Side-chain replacements in a nanobody against an Arcicella lipocalin-like protein

The target was a lipocalin-like protein from Arcicella.

Target sequence: MKAIAIFFSILLVACTSKEDSLLLSESSLNVSIVGKWAPTYFTQTKNADGTFGEWHRINTFVALPVYEFTSDGQFLTDGKPAANCCFAGNKYSVAVNKISFTETKNCPEALCMACPSSWTISEIKGDTLILEECMARNKFVKTK

Starting nanobody, numbered sequentially along the chain: EVQLVESGGGLVQAGGSLRLSCVASGIDLEVHSVAWYRQPPGNERDWVATIRGDKTRYADSVKGRFTVSRDNAKNTLYLQMNSLEPEDTATYYCWDQYISIWGQGTLVTVSS

Every structure and every statement about binding below came from computation, and none from measurement.

The first variant carried Arg57→Met in the binder's CDR2, and its affinity was predicted to fall. The arginine had hydrogen-bonded to the backbone of target Pro108 and Ala110 while lying against Glu109 and Leu111. Methionine touched Ala110 and Leu111 but could not supply those bonds. A new salt bridge between binder Glu44 and target Lys105 apparently did not compensate, and the starting design remained the running best.

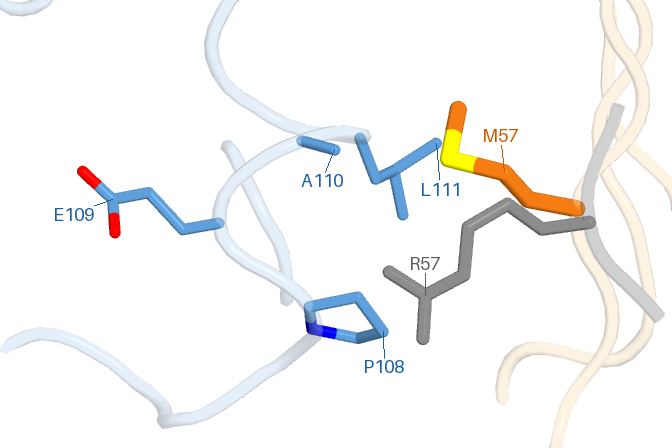
Arg57→Met beside target Pro108, Glu109, Ala110 and Leu111, with the old side chain in gray, the new one in orange and target residues in blue. The close-ups each come from a single predicted structure, whose polar contacts are dashed; a bond that most other predictions lack is treated as absent in the text.

When introduced into CDR3, Tyr98→Trp had little effect on predicted binding. Tyrosine had rested against target Met135. The larger indole also reached Met113, and the residue formed a backbone-to-backbone hydrogen bond with Met135. Methionines are good partners for aromatic rings, but the added contacts brought no clear advantage, and tyrosine was retained.

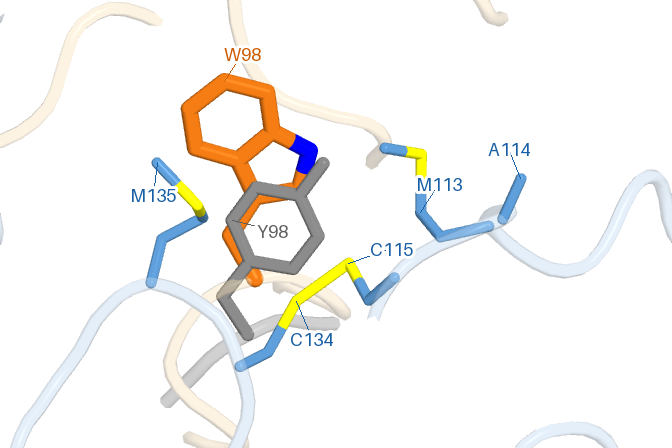
Tyr98→Trp with target Met113, Cys134 and Met135.

The Arg52→Lys variant in CDR2, modelled with the target, appeared to be a weaker binder. Arginine had lain across target Leu111 and Met113, whereas lysine touched only Met113. Since the positive charge was conserved, the lost contact with Leu111 was the likelier cause. Arginine stayed.

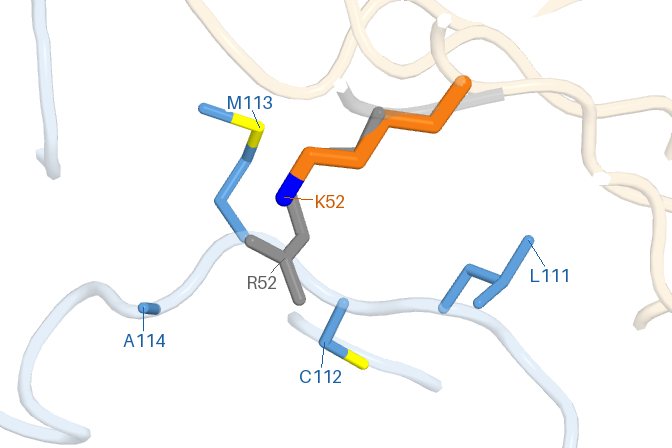
Arg52→Lys with target Leu111, Cys112 and Met113.

Calculations on Tyr98→Arg indicated that it disfavored complex formation. Like tryptophan, arginine reached target Met113 as well as Met135 and made the backbone bond to Met135. The similar contacts did not explain the different outcomes, although a charged group may have suited this nonpolar patch less well than a ring. The replacement was dropped.

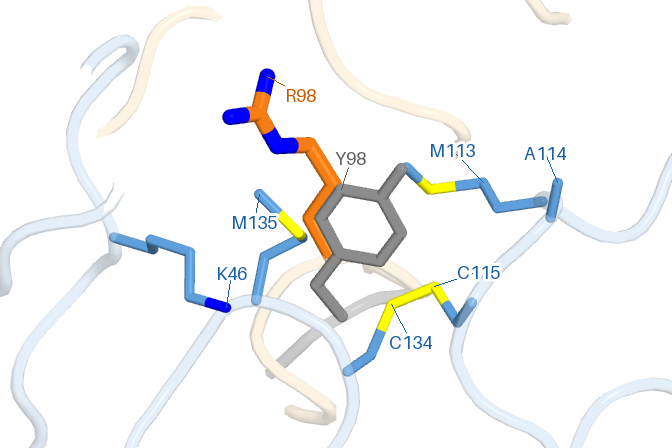
Tyr98→Arg with target Met113, Cys134 and Met135.

The combination Ser33→Asn + Tyr98→Asn + Ser100→Arg was predicted to bind more loosely than the running best. Asn33 in CDR1 met target Met113, where serine had only grazed Leu111, and Asn98 touched both Met113 and Met135. In CDR3, Arg100 lay against target Phe87 and Glu133, where serine had made little contact. Meanwhile binder Val2 lost target Ile58, and binder Thr50 lost Leu111. No single replacement could be blamed, and none was kept.

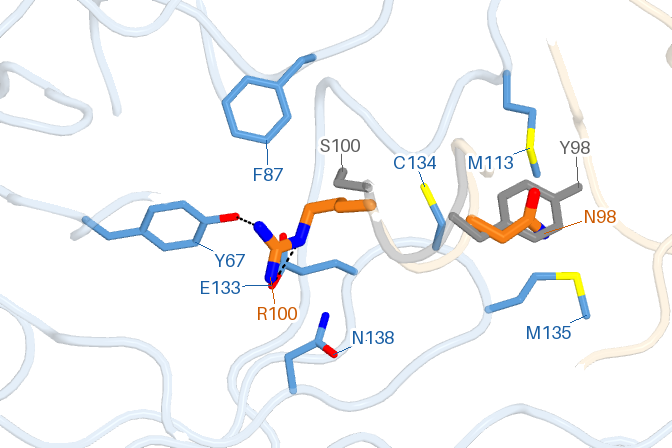
Tyr98→Asn and Ser100→Arg with target Phe87, Met113, Glu133 and Met135.

With Ile99→Leu in CDR3, affinity was predicted to rise. Isoleucine had only brushed target Thr43, Thr45 and Ala136, and leucine remained just as peripheral, though it also approached Leu64 and Asn138. The gains lay elsewhere: binder Val2 met target Thr43, the backbone of binder Gly26 hydrogen-bonded to Thr45, and binder Val31 reached Met135. Moving the side-chain branch away from the backbone may have let the neighboring segments settle closer to the target. This variant became the running best.

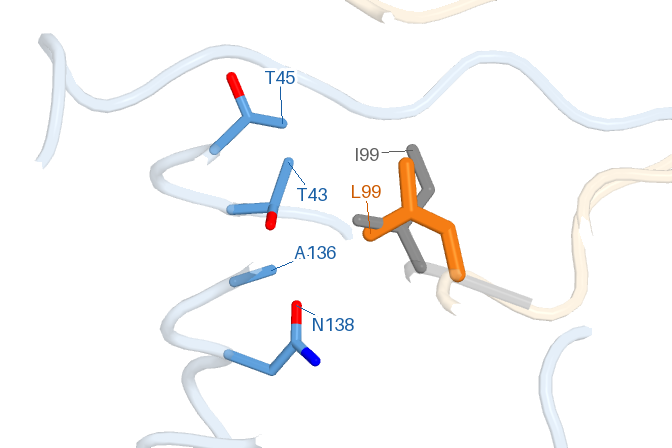
Ile99→Leu with target Thr43, Thr45, Ala136 and Asn138.

Introduced into CDR2 of that design, Thr50→Tyr impaired predicted binding. Threonine had hydrogen-bonded to the backbone of target Glu109 and touched Leu111. Tyrosine lay against Ala110 and Leu111 without that bond, and the binder shifted. Its Gln97 gained contacts with target Cys112 and Met113, but those that had arrived with Leu99 were lost. In this background the ring seemed to fit only at the expense of other parts of the interface, and it was not kept.

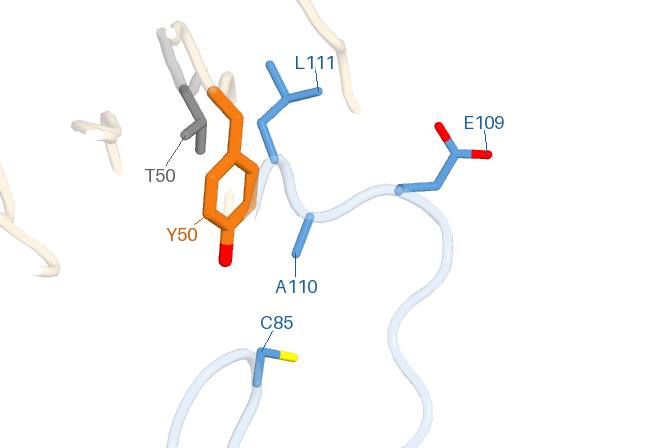
Thr50→Tyr with target Glu109, Ala110 and Leu111.

The Ser33→Val variant appeared to be a much weaker binder in the model. In the running best, serine donated a hydrogen bond to the backbone of target Leu111. Valine, having no hydroxyl, rested against Met113 instead. The bonds from binder Thr50 and Arg57 to the same target segment also disappeared, suggesting that a small polar residue here helped to seat its neighbors. Serine was retained.

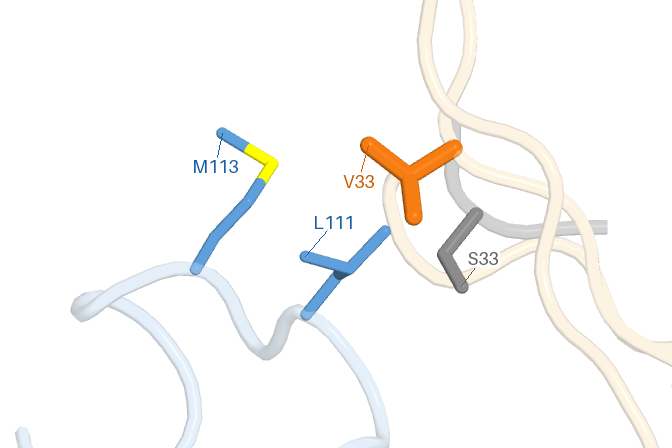
Ser33→Val with target Leu111 and Met113.

Calculations on Tyr98→Phe indicated that it strongly disfavored complex formation. With Leu99 beside it, tyrosine had touched target Phe87, Met113 and Met135 and hydrogen-bonded to the Met113 backbone. Phenylalanine kept both methionines but lost Phe87 and the bond. The binder also shifted, giving up the contacts gained with Leu99. Tyrosine, like the tryptophan tolerated earlier, combines a ring with a hydrogen-bond donor, and that pairing may have been what the site needed. Tyrosine stayed.

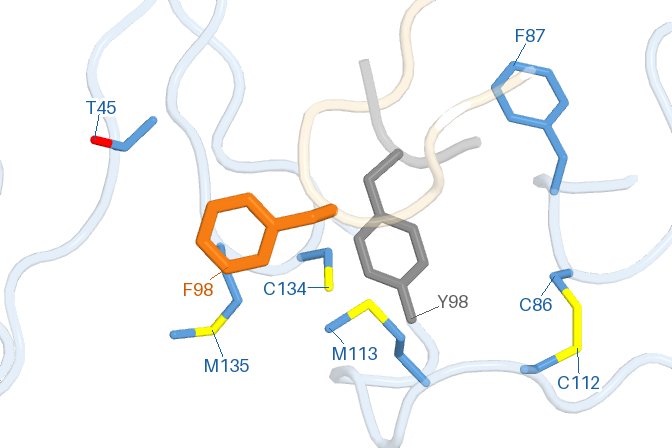
Tyr98→Phe with target Phe87, Met113 and Met135.

Arg52→Met was predicted to leave the binder about on a par with the running best. Methionine gave up arginine's hydrogen bonds to the backbone of target Leu111 and Cys112, but still lay along Leu111, Cys112 and Met113, and binder Arg57 gained a bond to the backbone of target Ala110. Together with the lysine result, this suggested that covering Leu111 mattered more than charge. With no clear gain, arginine was kept.

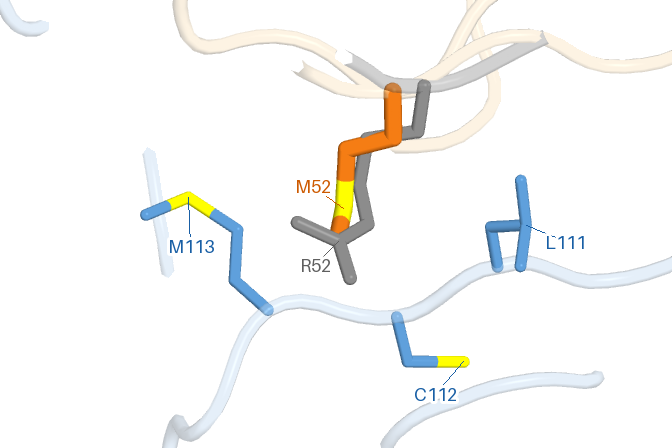
Arg52→Met with target Leu111, Cys112 and Met113.

With Val31→Leu in CDR1, affinity was predicted to increase. Valine had touched target Met135, whereas leucine reached Asn47 and Ala48 in another loop. Binder Glu1 also exchanged its hydrogen bond to target Asn59 for contact with target Arg57. The extra length probably allowed the side chain to rest on a surface that valine could not reach. The design with Leu31 and Leu99 became the running best.

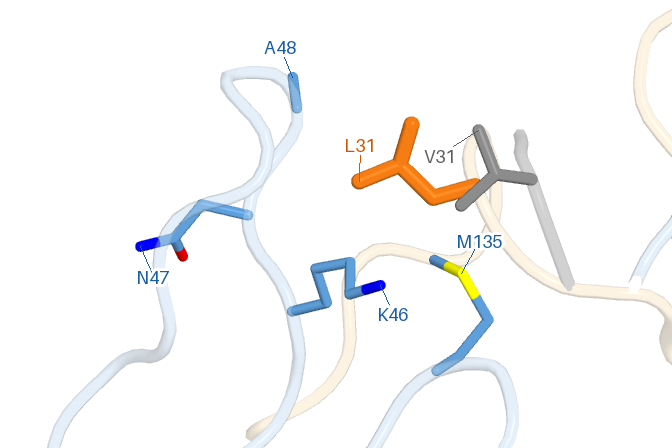
Val31→Leu with target Asn47, Ala48 and Met135.

When introduced together, His32→Asn + Thr50→Tyr + Gln97→Thr greatly impaired predicted binding. In CDR1, histidine had lightly touched target Met135, and asparagine instead grazed Met113. Tyr50 added target Ala110 to the Leu111 contact of threonine, while Thr97 in CDR3 lost glutamine's contact with Cys86 and found no stable partner. Binder Leu31 also left target Asn47, and binder Val2 left Ile58. This variant alone could not apportion the loss, and it was discarded.

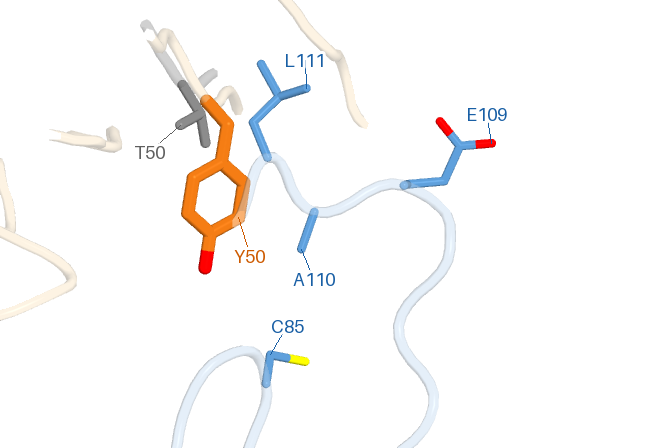
Thr50→Tyr, from the triple variant, with target Glu109, Ala110 and Leu111.

The single His32→Asn variant, modelled with the target, likewise appeared to be a much weaker binder, so this replacement could have accounted for the preceding loss. The residue again traded slight contact with target Met135 for slight contact with Met113, which explained little. More tellingly, the adjacent Leu31 lost both target Asn47 and Ala48. Histidine may therefore have helped to hold CDR1 in position, and it was retained.

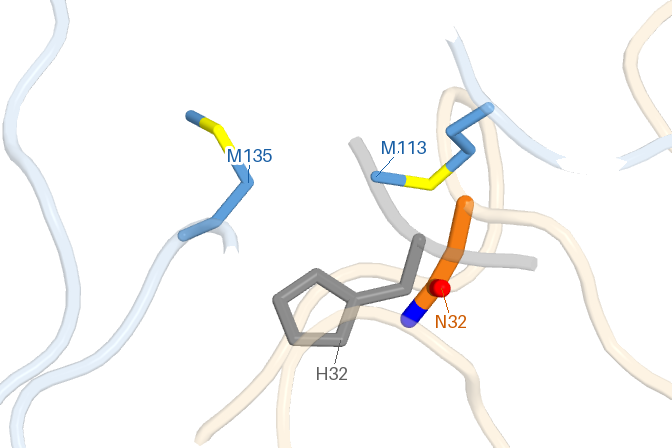
His32→Asn with target Met113 and Met135.

Calculations on Thr50→Tyr + Gln97→Thr + Ser100→Gln indicated that the combination favored complex formation. Tyr50 lay against target Glu109 and Ala110 rather than Leu111, and Thr97 preserved the contact with Cys86. Whereas Ser100 had scarcely reached target Leu64, Gln100 rested against Asn84 and Phe87 and hydrogen-bonded to Asn84 and the Cys85 backbone. Binder Tyr98 also gained target Cys86 and Cys134. A long side chain ending in an amide plausibly suited the polar groups of the Asn84 loop, but Gln100 was never tested alone, so the credit belonged to the set. All three replacements entered the running best, including the tyrosine that had been unfavorable by itself.

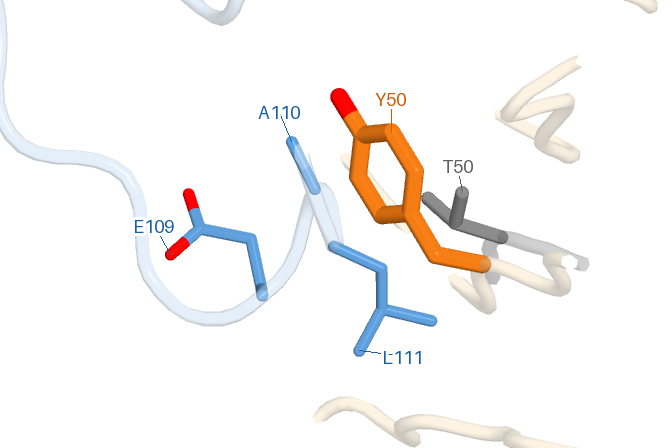
Thr50→Tyr, from the variant also carrying Gln97→Thr + Ser100→Gln, with target Glu109, Ala110 and Leu111.

Tyr50→Met was predicted to give a looser binder than this new running best. Methionine touched target Ala110 and Leu111 but not Glu109, and the hydrogen bond from binder Ser33 moved from the backbone of target Ala110 to that of Leu111. Tyrosine had also missed Glu109 in both of its unfavorable variants, so position 50 may have served best when it could engage that residue. Tyrosine was kept.

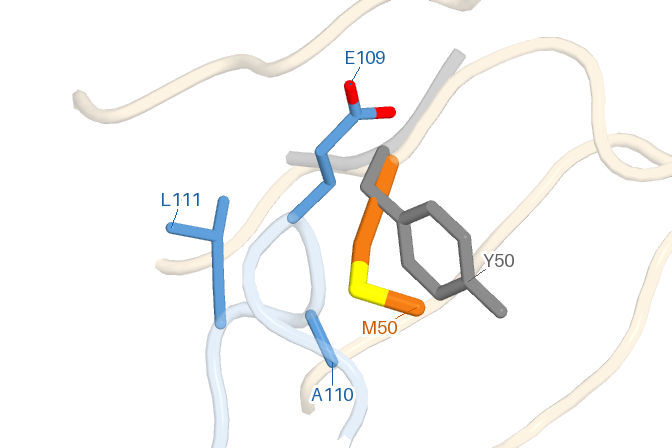
Tyr50→Met with target Glu109, Ala110 and Leu111.

With Leu31→Phe, affinity was predicted to fall sharply. In the running best, leucine touched target Asn47, Ala48 and Met135. Phenylalanine lost all of these and only skimmed Met113. Binder Gly26 lost its bond to target Thr45, and binder His32 left Met135. The rigid ring was probably too bulky for a site in which leucine had improved on valine, and the replacement was rejected.

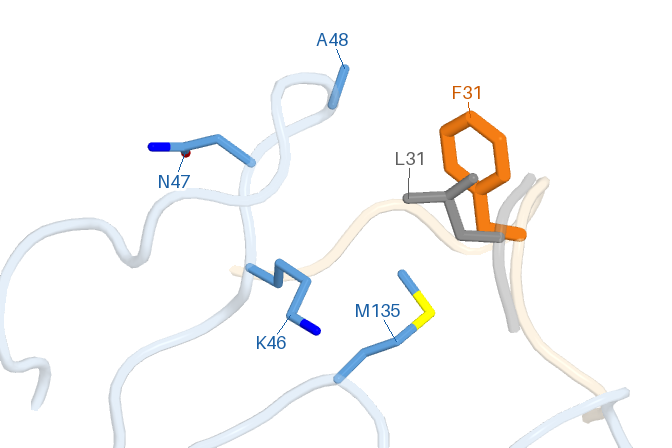
Leu31→Phe with target Asn47, Ala48 and Met135.

The best design overall therefore carried Val31→Leu + Thr50→Tyr + Gln97→Thr + Ile99→Leu + Ser100→Gln. It was predicted to bind far better than the starting nanobody, and its interface was modelled with confidence.

Final sequence: EVQLVESGGGLVQAGGSLRLSCVASGIDLELHSVAWYRQPPGNERDWVAYIRGDKTRYADSVKGRFTVSRDNAKNTLYLQMNSLEPEDTATYYCWDTYLQIWGQGTLVTVSS

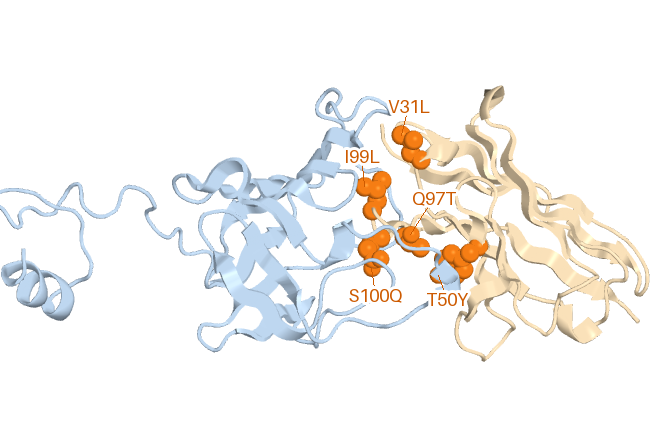
The whole final complex, with the target in pale blue, the binder in pale orange and the side chains that differ from the start as orange spheres.

Against the target segment from Glu109 to Met113, the predictions favored a small hydrogen-bond donor at binder position 33, a long side chain covering Leu111 at 52 (arginine or methionine), and arginine at 57. Against target Met113 and Met135 they favored a ring with a polar group at binder position 98, best supported for tyrosine. They also favored leucine at 31 to reach target Asn47 and Ala48, histidine beside it at 32, and leucine at 99, apparently for its effect on nearby contacts. Tyr50, Thr97 and Gln100 were favored as a set, with the glutamine bonding to the target's Asn84 loop. The binder's first three residues, lying along target Arg57 to Asn59, and its framework residues Trp47, Trp102 and Gln104 completed the modelled interface, although they were never varied.

The predictions argued against phenylalanine at binder position 31, asparagine at 32, valine at 33, lysine at 52, methionine at 50 or 57, phenylalanine or arginine at 98, and Tyr50 introduced alone. In general, they favored side chains that added contact while leaving CDR1 and the binder's N terminus seated on the target.